# Reading a nanobody interface one mutation at a time

The target was a Dabb family protein from an unclassified Aureispira, possibly a single domain of it.

Target sequence: MGCKLEKMLRHIVLFKIFDPEHNIPKAMAFFYTLPEIEEVQHFSLQQDQDSILLYTEFESKAALKIYLEHDIHTEVKRNTERLIEEKKIFDF

Starting nanobody (VHH), with residues numbered sequentially along the chain: EVQLVESGGGLVQAGGSLRLSCVASGIDSFDGLLAWYRQPPGNERDWVATIWGSIRGYADSVKGRFTVSRDNAKNTLYLQMNSLEPEDTATYYCWDSRRDIWGQGTLVTVSS

Predicted structure:
């Protein structure tokens, strides 16, 4: 064994969605474009009745910053922000 | 009046192929994020595929079997469905995110 295990930065967002039966499918369609951003090393979405959990992993804080500022991320945010009632962010 | 009309559904044997179309009328351009959803009998509407510019995304259950595409000149969104399985049986809907409109759906039935 010649290499260290790499530490990943986890960026997790819990979204509470207005009118969730109608709007969760719409938000999901946009969120599923986020893995096209090269810096995303792992991506998953989970949902319940009124919320979406967005799970992402990055190699570093610098990679996360590139993701957050990426044109795709900006366009996803612009197209979903009025669907979102509340969000909570967990970075570790 | 802006309308989306899906077509191309039908009865097909497992392993077969179908190509669905979604034609938009009453609009100048069919751009922005477009998506296919499906509603299996007695179940909720599930995301299948997205096209947004050069970006294409697929649900895990259809990856490698389904291909989304569009023809901007015809204002038409396509879903090529290959290697169909009975679990793909559903009514398929297209969604135009820019106008927040859905088509009425086209039924796909896959028999074993």
């Amino acid at each position: 064994m010649g290499c260290k295990l790499e530490k990943m930065l986890r960026h997790i967002v819990l979204f509470k969605i207005f009118d969730p039966e109608h709007n969760i499918p719409k938000a999901m369609a946009f969120f599923y474009t986020l893995p096209e951003i090269e810096e995303v090393q792992h991506f998953s979405l989970q949902q319940d009745q009124d919320s979406i959990l967005l799970y992402t992993e990055f190699e570093s804080k610098a990679a996360l910053k590139i993701y957050l500022e990426h044109d795709i991320h900006t366009e996803v945010k612009r197209n979903t922000e009025r669907l979102i009632e509340e969000k909570k962010i967990f970075d570790f | 009046e802006v309308q989306l009309v899906e077509s191309g559904g039908g009865l097909v044997q497992a392993g077969g192929s179908l190509r669905l179309s979604c034609v938009a009328s009453g609009i100048d351009s069919f751009d922005g994020l477009l998506a296919w959803y499906r509603q299996p009998p007695g179940n909720e509407r599930d995301w299948v595929a997205t096209i947004w510019g050069s970006i294409r995304g697929y649900a895990d259950s259809v990856k490698g079997r389904f291909t989304v595409s569009r023809d901007n000149a015809k204002n038409t969104l396509y879903l090529q469905m290959n290697s169909l399985e009975p679990e793909d049986t559903a009514t398929y809907y297209c969604w135009d995110s820019r106008r927040d409109i859905w088509g009425q759906g086209t039924l796909v039935t896959v028999s074993s």

Every structure here, and every gain, loss or neutral effect, was computed rather than measured.

## Step 1: R56M

When R56M was applied, contact with the target was predicted to strengthen. The nanobody's R56, in CDR2, had only grazed the target's E36, and methionine made no lasting contact with the target at all. Elsewhere, D100 in CDR3 stopped packing against the target's K26, although their salt bridge remained.

These contacts did not explain the gain. The mutation exchanged a positive side chain for an uncharged one at the margin of the interface, and any benefit may have been indirect, perhaps through the shape of the loop. The R56M variant became the parent sequence, the design on which the next mutation was made.

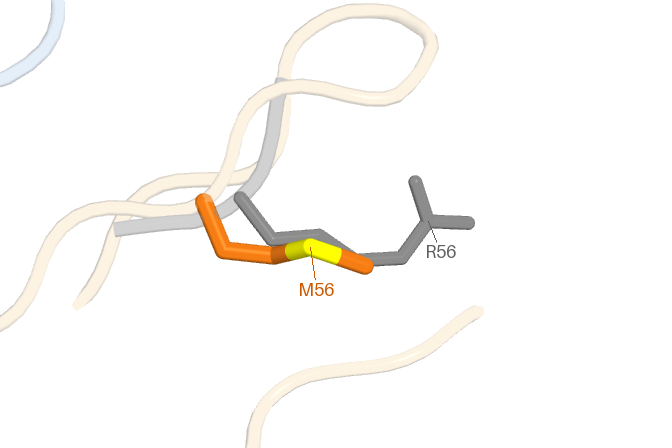
R56M in close-up, with the old side chain in gray and the new one in orange; target residues, blue in these views, lie too far away to be drawn here. Throughout, dashed lines are the polar contacts of just the one model drawn; some don't hold up in repeat predictions, and the text doesn't count them.

## Step 2: G57R

With G57R made, recognition of the target was expected to improve. Glycine has no side chain, and this CDR2 position had made no stable contact. Arginine reached the target, hydrogen bonded to the backbone of Y32, lay against P35 and E36, and formed a salt bridge with E36.

Arginine offers a long aliphatic stem for packing and a charged tip with several hydrogen bond donors. That combination probably suited a patch where a proline, a backbone acceptor and an acidic side chain lay close together. G57R joined R56M in the parent sequence.

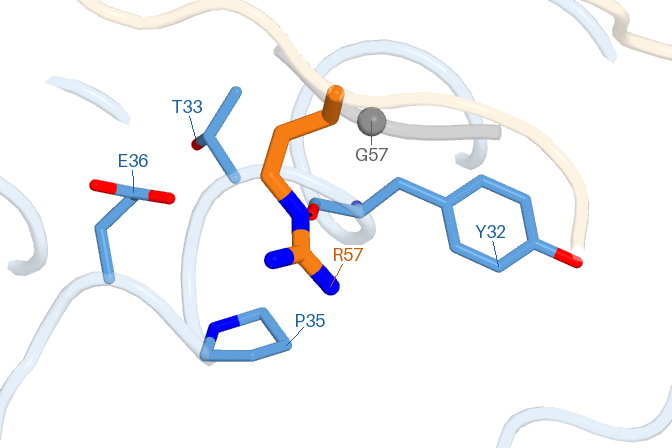
G57R with the target's Y32, T33, P35 and E36.

## Step 3: L33P

L33P had a clear predicted consequence for complex formation: a large loss. In the parent sequence, L33 of CDR1 rested against the target's A29 and F30, a nonpolar patch on a helix. With proline, no reliable binding arrangement emerged, so there were no new contacts to inspect.

Proline has a shorter reach than leucine, restricts the backbone and lacks an amide hydrogen. It may have removed useful packing, distorted the nanobody locally, or both. Leucine stayed.

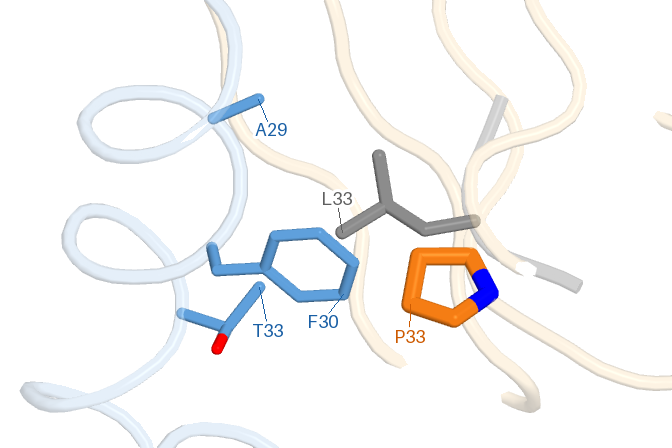
L33P beside A29, F30 and T33 of the target.

## Step 4: W95F

The modelled interaction between the target and the W95F variant benefited. Tryptophan at this CDR3 position had touched the target's K26 and F30, whereas phenylalanine touched only K26. Around it, the nanobody's S97 gained a backbone hydrogen bond with K26, and the framework residue W102 came to rest on the target's P25. Another framework residue, W47, lost contact with the target's A29.

The smaller aromatic ring may have let its neighbours settle more favourably against the helix. A side chain that made fewer contacts of its own could thus still give a better design. W95F was carried forward.

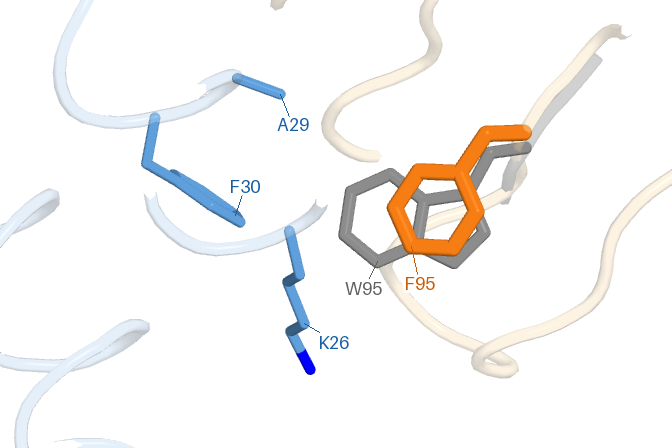
W95F with the target's K26, A29 and F30.

## Step 5: W52V

When W52V was applied, contact with the target was predicted to weaken sharply. W52 in CDR2 had spanned two helical stretches of the target, meeting F30 and T33 on one and E75 and V76 on the other. The valine variant could not be placed on the target with confidence.

Valine is hydrophobic too, but it has only a fraction of the surface of an indole ring. The likely lesson was that this site needed breadth as well as nonpolar character. The parent sequence kept W52.

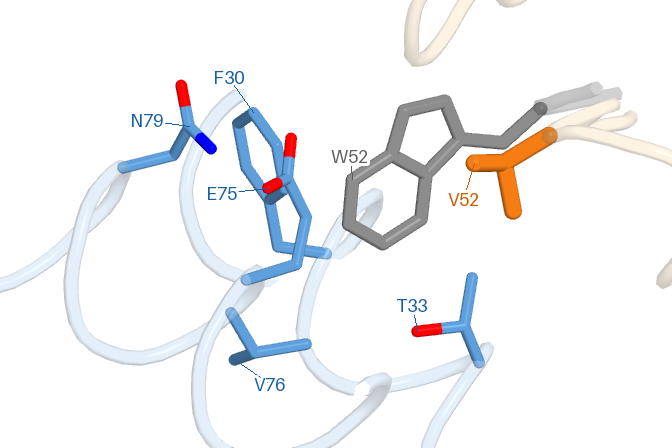
W52V and the target residues F30, T33, E75, V76 and N79.

## Step 6: L33F

With L33F made, recognition of the target was expected to deteriorate severely. Leucine's fit against the target's A29 and F30 gave way to a complex with no dependable geometry.

An aromatic ring might have seemed a natural partner for F30, but phenylalanine is bulkier and flatter than leucine and may not have fitted. Since proline had also fared badly, the position appeared to need leucine's particular size and shape. L33 was retained.

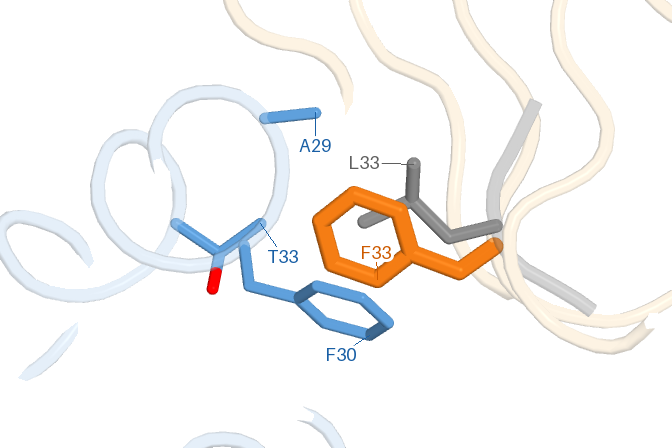
L33F near the target's A29, F30 and T33.

## Step 7: R57K

For complex formation, the computed consequence of R57K was a loss. Lysine in this CDR2 position preserved the salt bridge with the target's E36. It gave up arginine's hydrogen bond to the Y32 backbone, along with the packing against P35 and E36.

This comparison separated charge from shape. Both residues are positive, but lysine's compact amino group cannot spread across several partners as readily as a guanidinium group. The benefit of arginine therefore seemed to involve more than the salt bridge, and R57 remained.

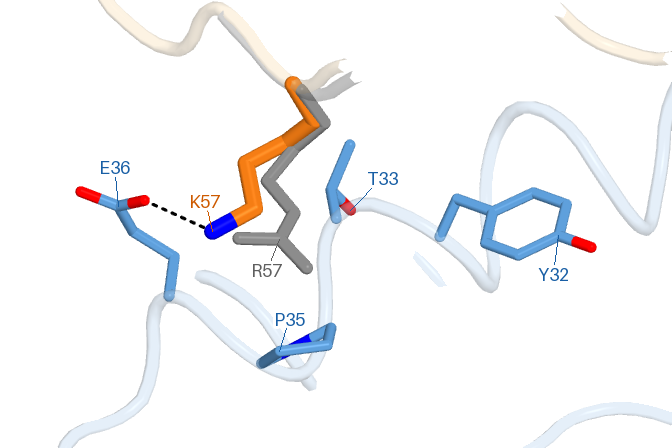
R57K with Y32, T33, P35 and E36 of the target.

## Step 8: I55K

The predicted interaction between the target and the I55K variant suffered greatly. Isoleucine in CDR2 had nestled against the target's T33, E36 and I72. Lysine still touched E36 and I72, but it lost T33 and formed no salt bridge with E36.

A nearby acid did not guarantee a reward for adding a positive charge. Lysine probably brought a group that prefers water into a partly nonpolar site, while filling that site less well. The mutation was dropped.

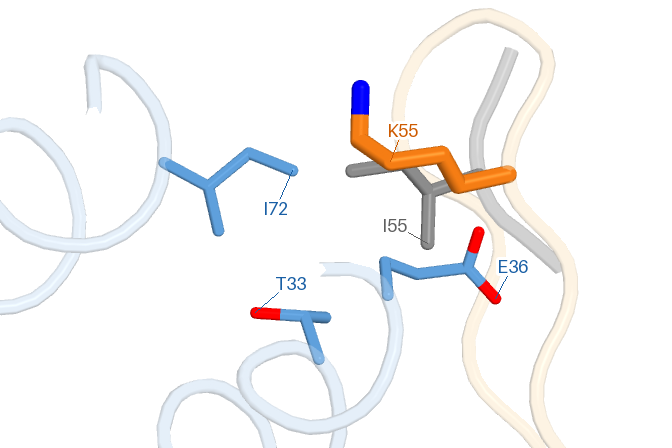
I55K among the target's T33, E36 and I72.

## Step 9: I55L

When I55L was applied, contact with the target was computed to weaken. Leucine met the same target residues as isoleucine, namely T33, E36 and I72, so the identity of its partners did not account for the decline.

The two side chains are isomers. Isoleucine branches at the beta carbon, next to the backbone, and leucine branches one carbon farther out. That shift may have loosened the fit or altered the preferred shape of CDR2. The parent sequence was unchanged.

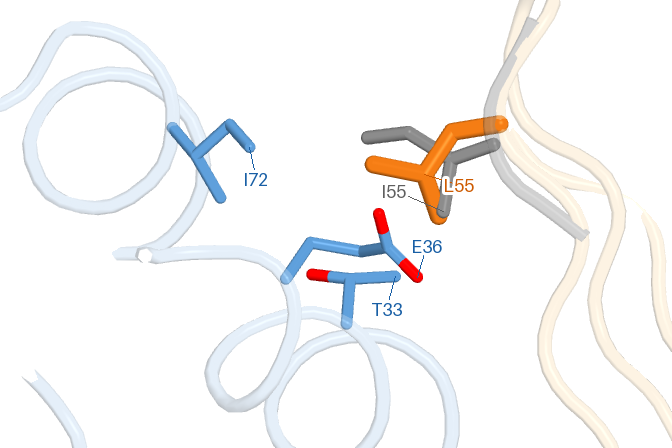
I55L shown with T33, E36 and I72 of the target.

## Step 10: I55M

With I55M made, recognition of the target was expected to deteriorate. Methionine also retained all of isoleucine's partners on the target, T33, E36 and I72, again leaving no missing contact to blame.

Methionine is unbranched and flexible, so holding it in place may have cost more. Across the replacements tried here, the hydrophobic ones did less harm than lysine, but none matched isoleucine. This suggested a preference for a compact, nonpolar, beta-branched residue, and I55 stayed.

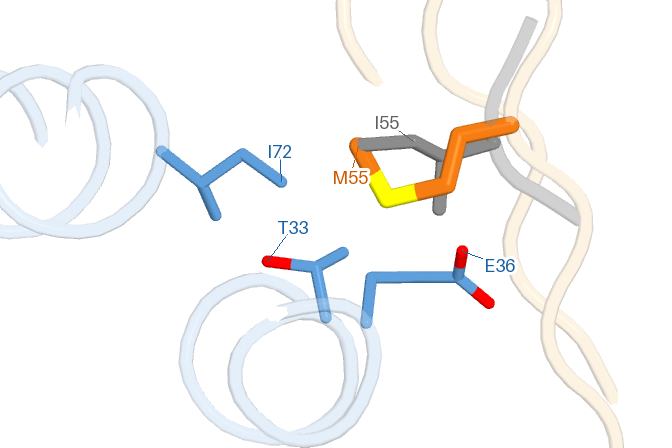
I55M alongside the target's T33, E36 and I72.

## Step 11: T50M

The consequence of T50M for complex formation was a large predicted loss. In the parent sequence, T50 of CDR2 hydrogen bonded to the backbone of the target's A29. With methionine, the position of the nanobody on the target became uncertain.

The mutation both removed a hydroxyl group and lengthened the side chain at a point close to the target's helix. Either change could have mattered, and this variant alone could not distinguish them. Threonine was kept.

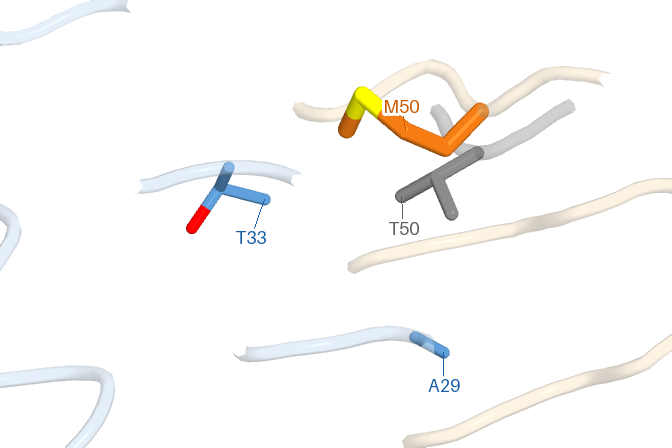
T50M next to the target's A29 and T33.

## Step 12: T50V

The modelled interaction between the target and the T50V variant was essentially unaffected. Valine could not make threonine's hydrogen bond to the A29 backbone, but it packed against the target's T33. The nanobody's R57 also picked up contact with T33.

Valine is nearly the same shape as threonine, with a methyl group in place of the hydroxyl. Its acceptance suggested that the hydrogen bond was replaceable and that methionine's length had been the greater problem. With no clear gain, the parent sequence kept T50.

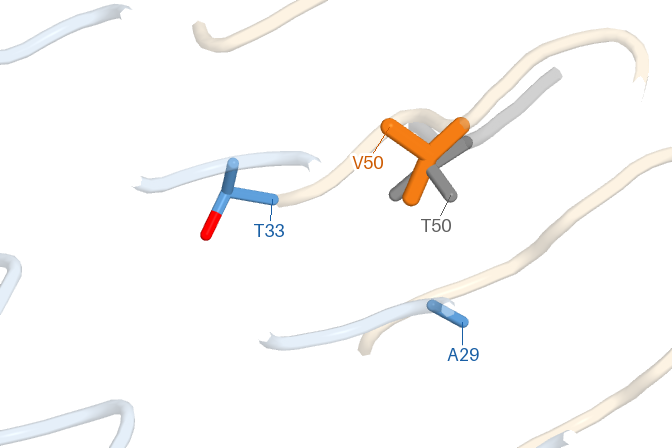
T50V with A29 and T33 of the target.

## Step 13: S97L

When S97L was applied, contact with the target was predicted to weaken drastically. S97 in CDR3 had made a backbone hydrogen bond with the target's K26 and lain against F30. No trustworthy model of the complex was obtained with leucine.

A backbone hydrogen bond requires a close approach, which a small side chain readily allows. Leucine may have crowded the helix or reshaped CDR3, outweighing any hydrophobic attraction to F30. Serine remained.

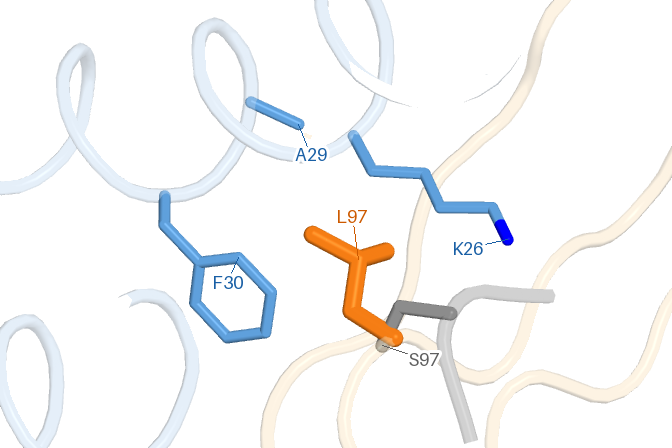
S97L and the target's K26, A29 and F30.

## Step 14: D100N

With D100N made, recognition of the target was expected to continue largely unaltered. Aspartate in CDR3 had formed a salt bridge with the target's K26. Asparagine lost that bridge and merely brushed the target's H22 and N23, while the nanobody's R57 gained contact with T33.

Removing the charge while keeping nearly the same shape had little net effect. The salt bridge therefore seemed to contribute little, as is common when water competes for both partners. The mutation was not adopted.

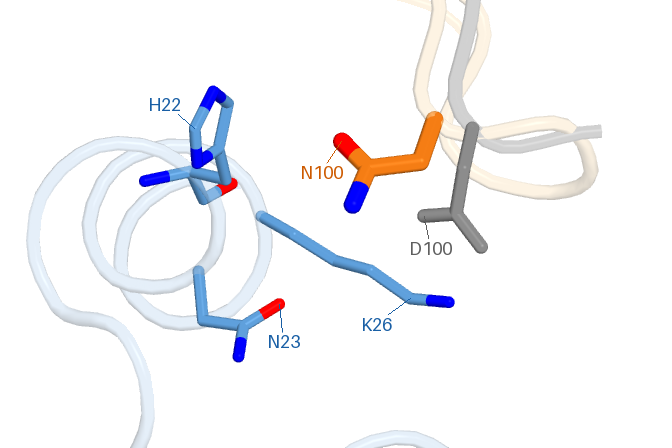
D100N near H22, N23 and K26 of the target.

## Step 15: D100I

For complex formation, D100I brought a predicted gain. Isoleucine exchanged the salt bridge with the target's K26 for packing against both H22 and K26. Elsewhere in the nanobody, F95 gained contact with the target's P25 and R57 with T33, while S97 lost contact with F30.

Lysine has a hydrocarbon stem and histidine has a flat ring, and both can support a nonpolar partner. Because asparagine had removed the charge without benefit, the added packing was the more plausible source of the gain. The contact between R57 and T33 was a weaker candidate, having also appeared in neutral steps. D100I entered the parent sequence.

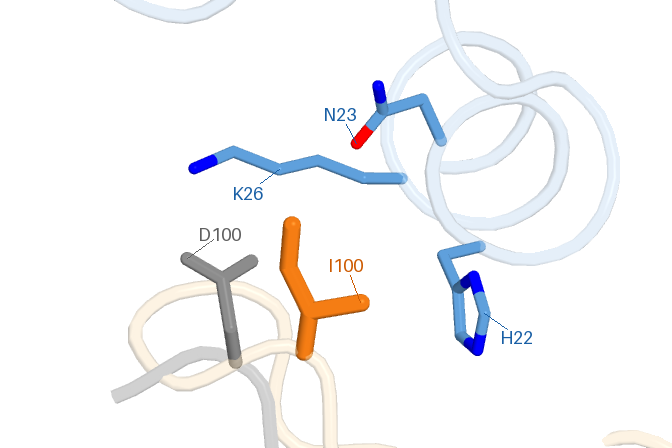
D100I with the target's H22, N23 and K26.

## Step 16: T50Y

The computed interaction between the target and the T50Y variant suffered heavily. Threonine had hydrogen bonded to the target's A29 backbone, whereas the tyrosine variant yielded no credible placement.

Tyrosine also has a hydroxyl, but carries it at the far end of a large ring. Together with the results for methionine and valine, this pointed to limited room at this CDR2 position. T50 was retained.

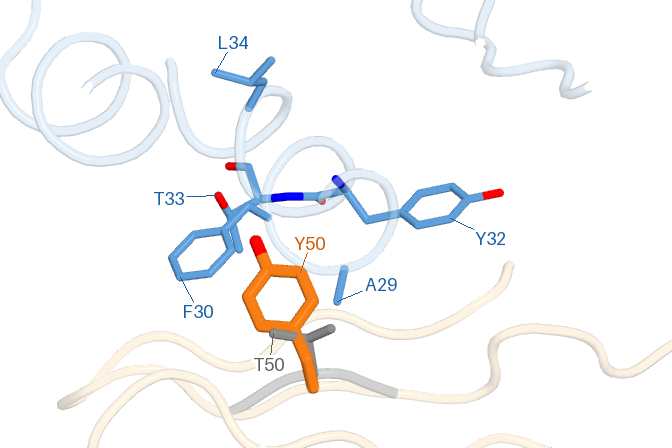
T50Y laid onto the parent sequence's pose, with the target's A29, F30, Y32, T33 and L34.

## The resulting design

The best design overall carried R56M+G57R+W95F+D100I. It was predicted to engage the target far better than the starting nanobody, and its interface was modelled with confidence.

Final sequence: EVQLVESGGGLVQAGGSLRLSCVASGIDSFDGLLAWYRQPPGNERDWVATIWGSIMRYADSVKGRFTVSRDNAKNTLYLQMNSLEPEDTATYYCFDSRRIIWGQGTLVTVSS

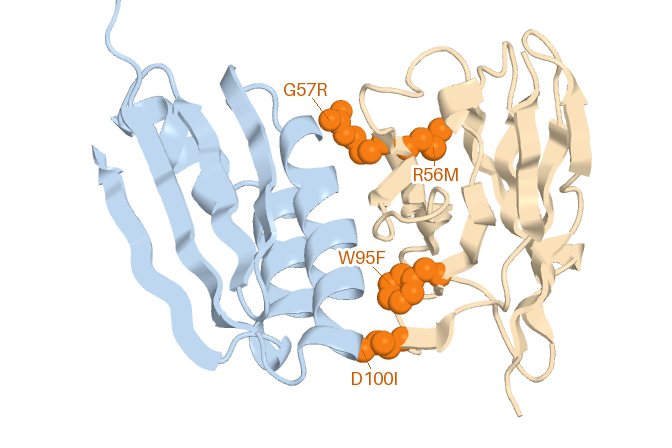
The whole final complex, with the target in pale blue, the nanobody in pale orange and the side chains that differ from the start as orange spheres.

## What this target wanted from a binder

The predictions favoured close shape matching along the target's helical surface. At the centre, the nanobody's L33 covered A29 and F30, the broad ring of W52 bridged F30 and T33 to E75 and V76, and the branched I55 fitted against T33, E36 and I72. Position 50 suited a small, beta-branched residue, either threonine or valine.

Toward the target's E36, the predictions favoured arginine at binder position 57, where it combined a salt bridge with packing and a hydrogen bond to the Y32 backbone. Methionine was preferred to arginine at 56, for reasons the contacts left open. Toward the target's H22, P25 and K26, they favoured phenylalanine at 95, a small serine at 97 and nonpolar isoleucine at 100. The framework contributed through Y37 and W102 on the target's P25 and W47 on Y32, though these positions were never varied.

The changes to avoid, according to the predictions, were added bulk at binder positions 33, 50 and 97, proline at 33, a much smaller side chain at 52, and lysine at 55 or 57. Even leucine or methionine at 55 fell short. A well-fitted side chain generally appeared to count for more than charge pairing alone.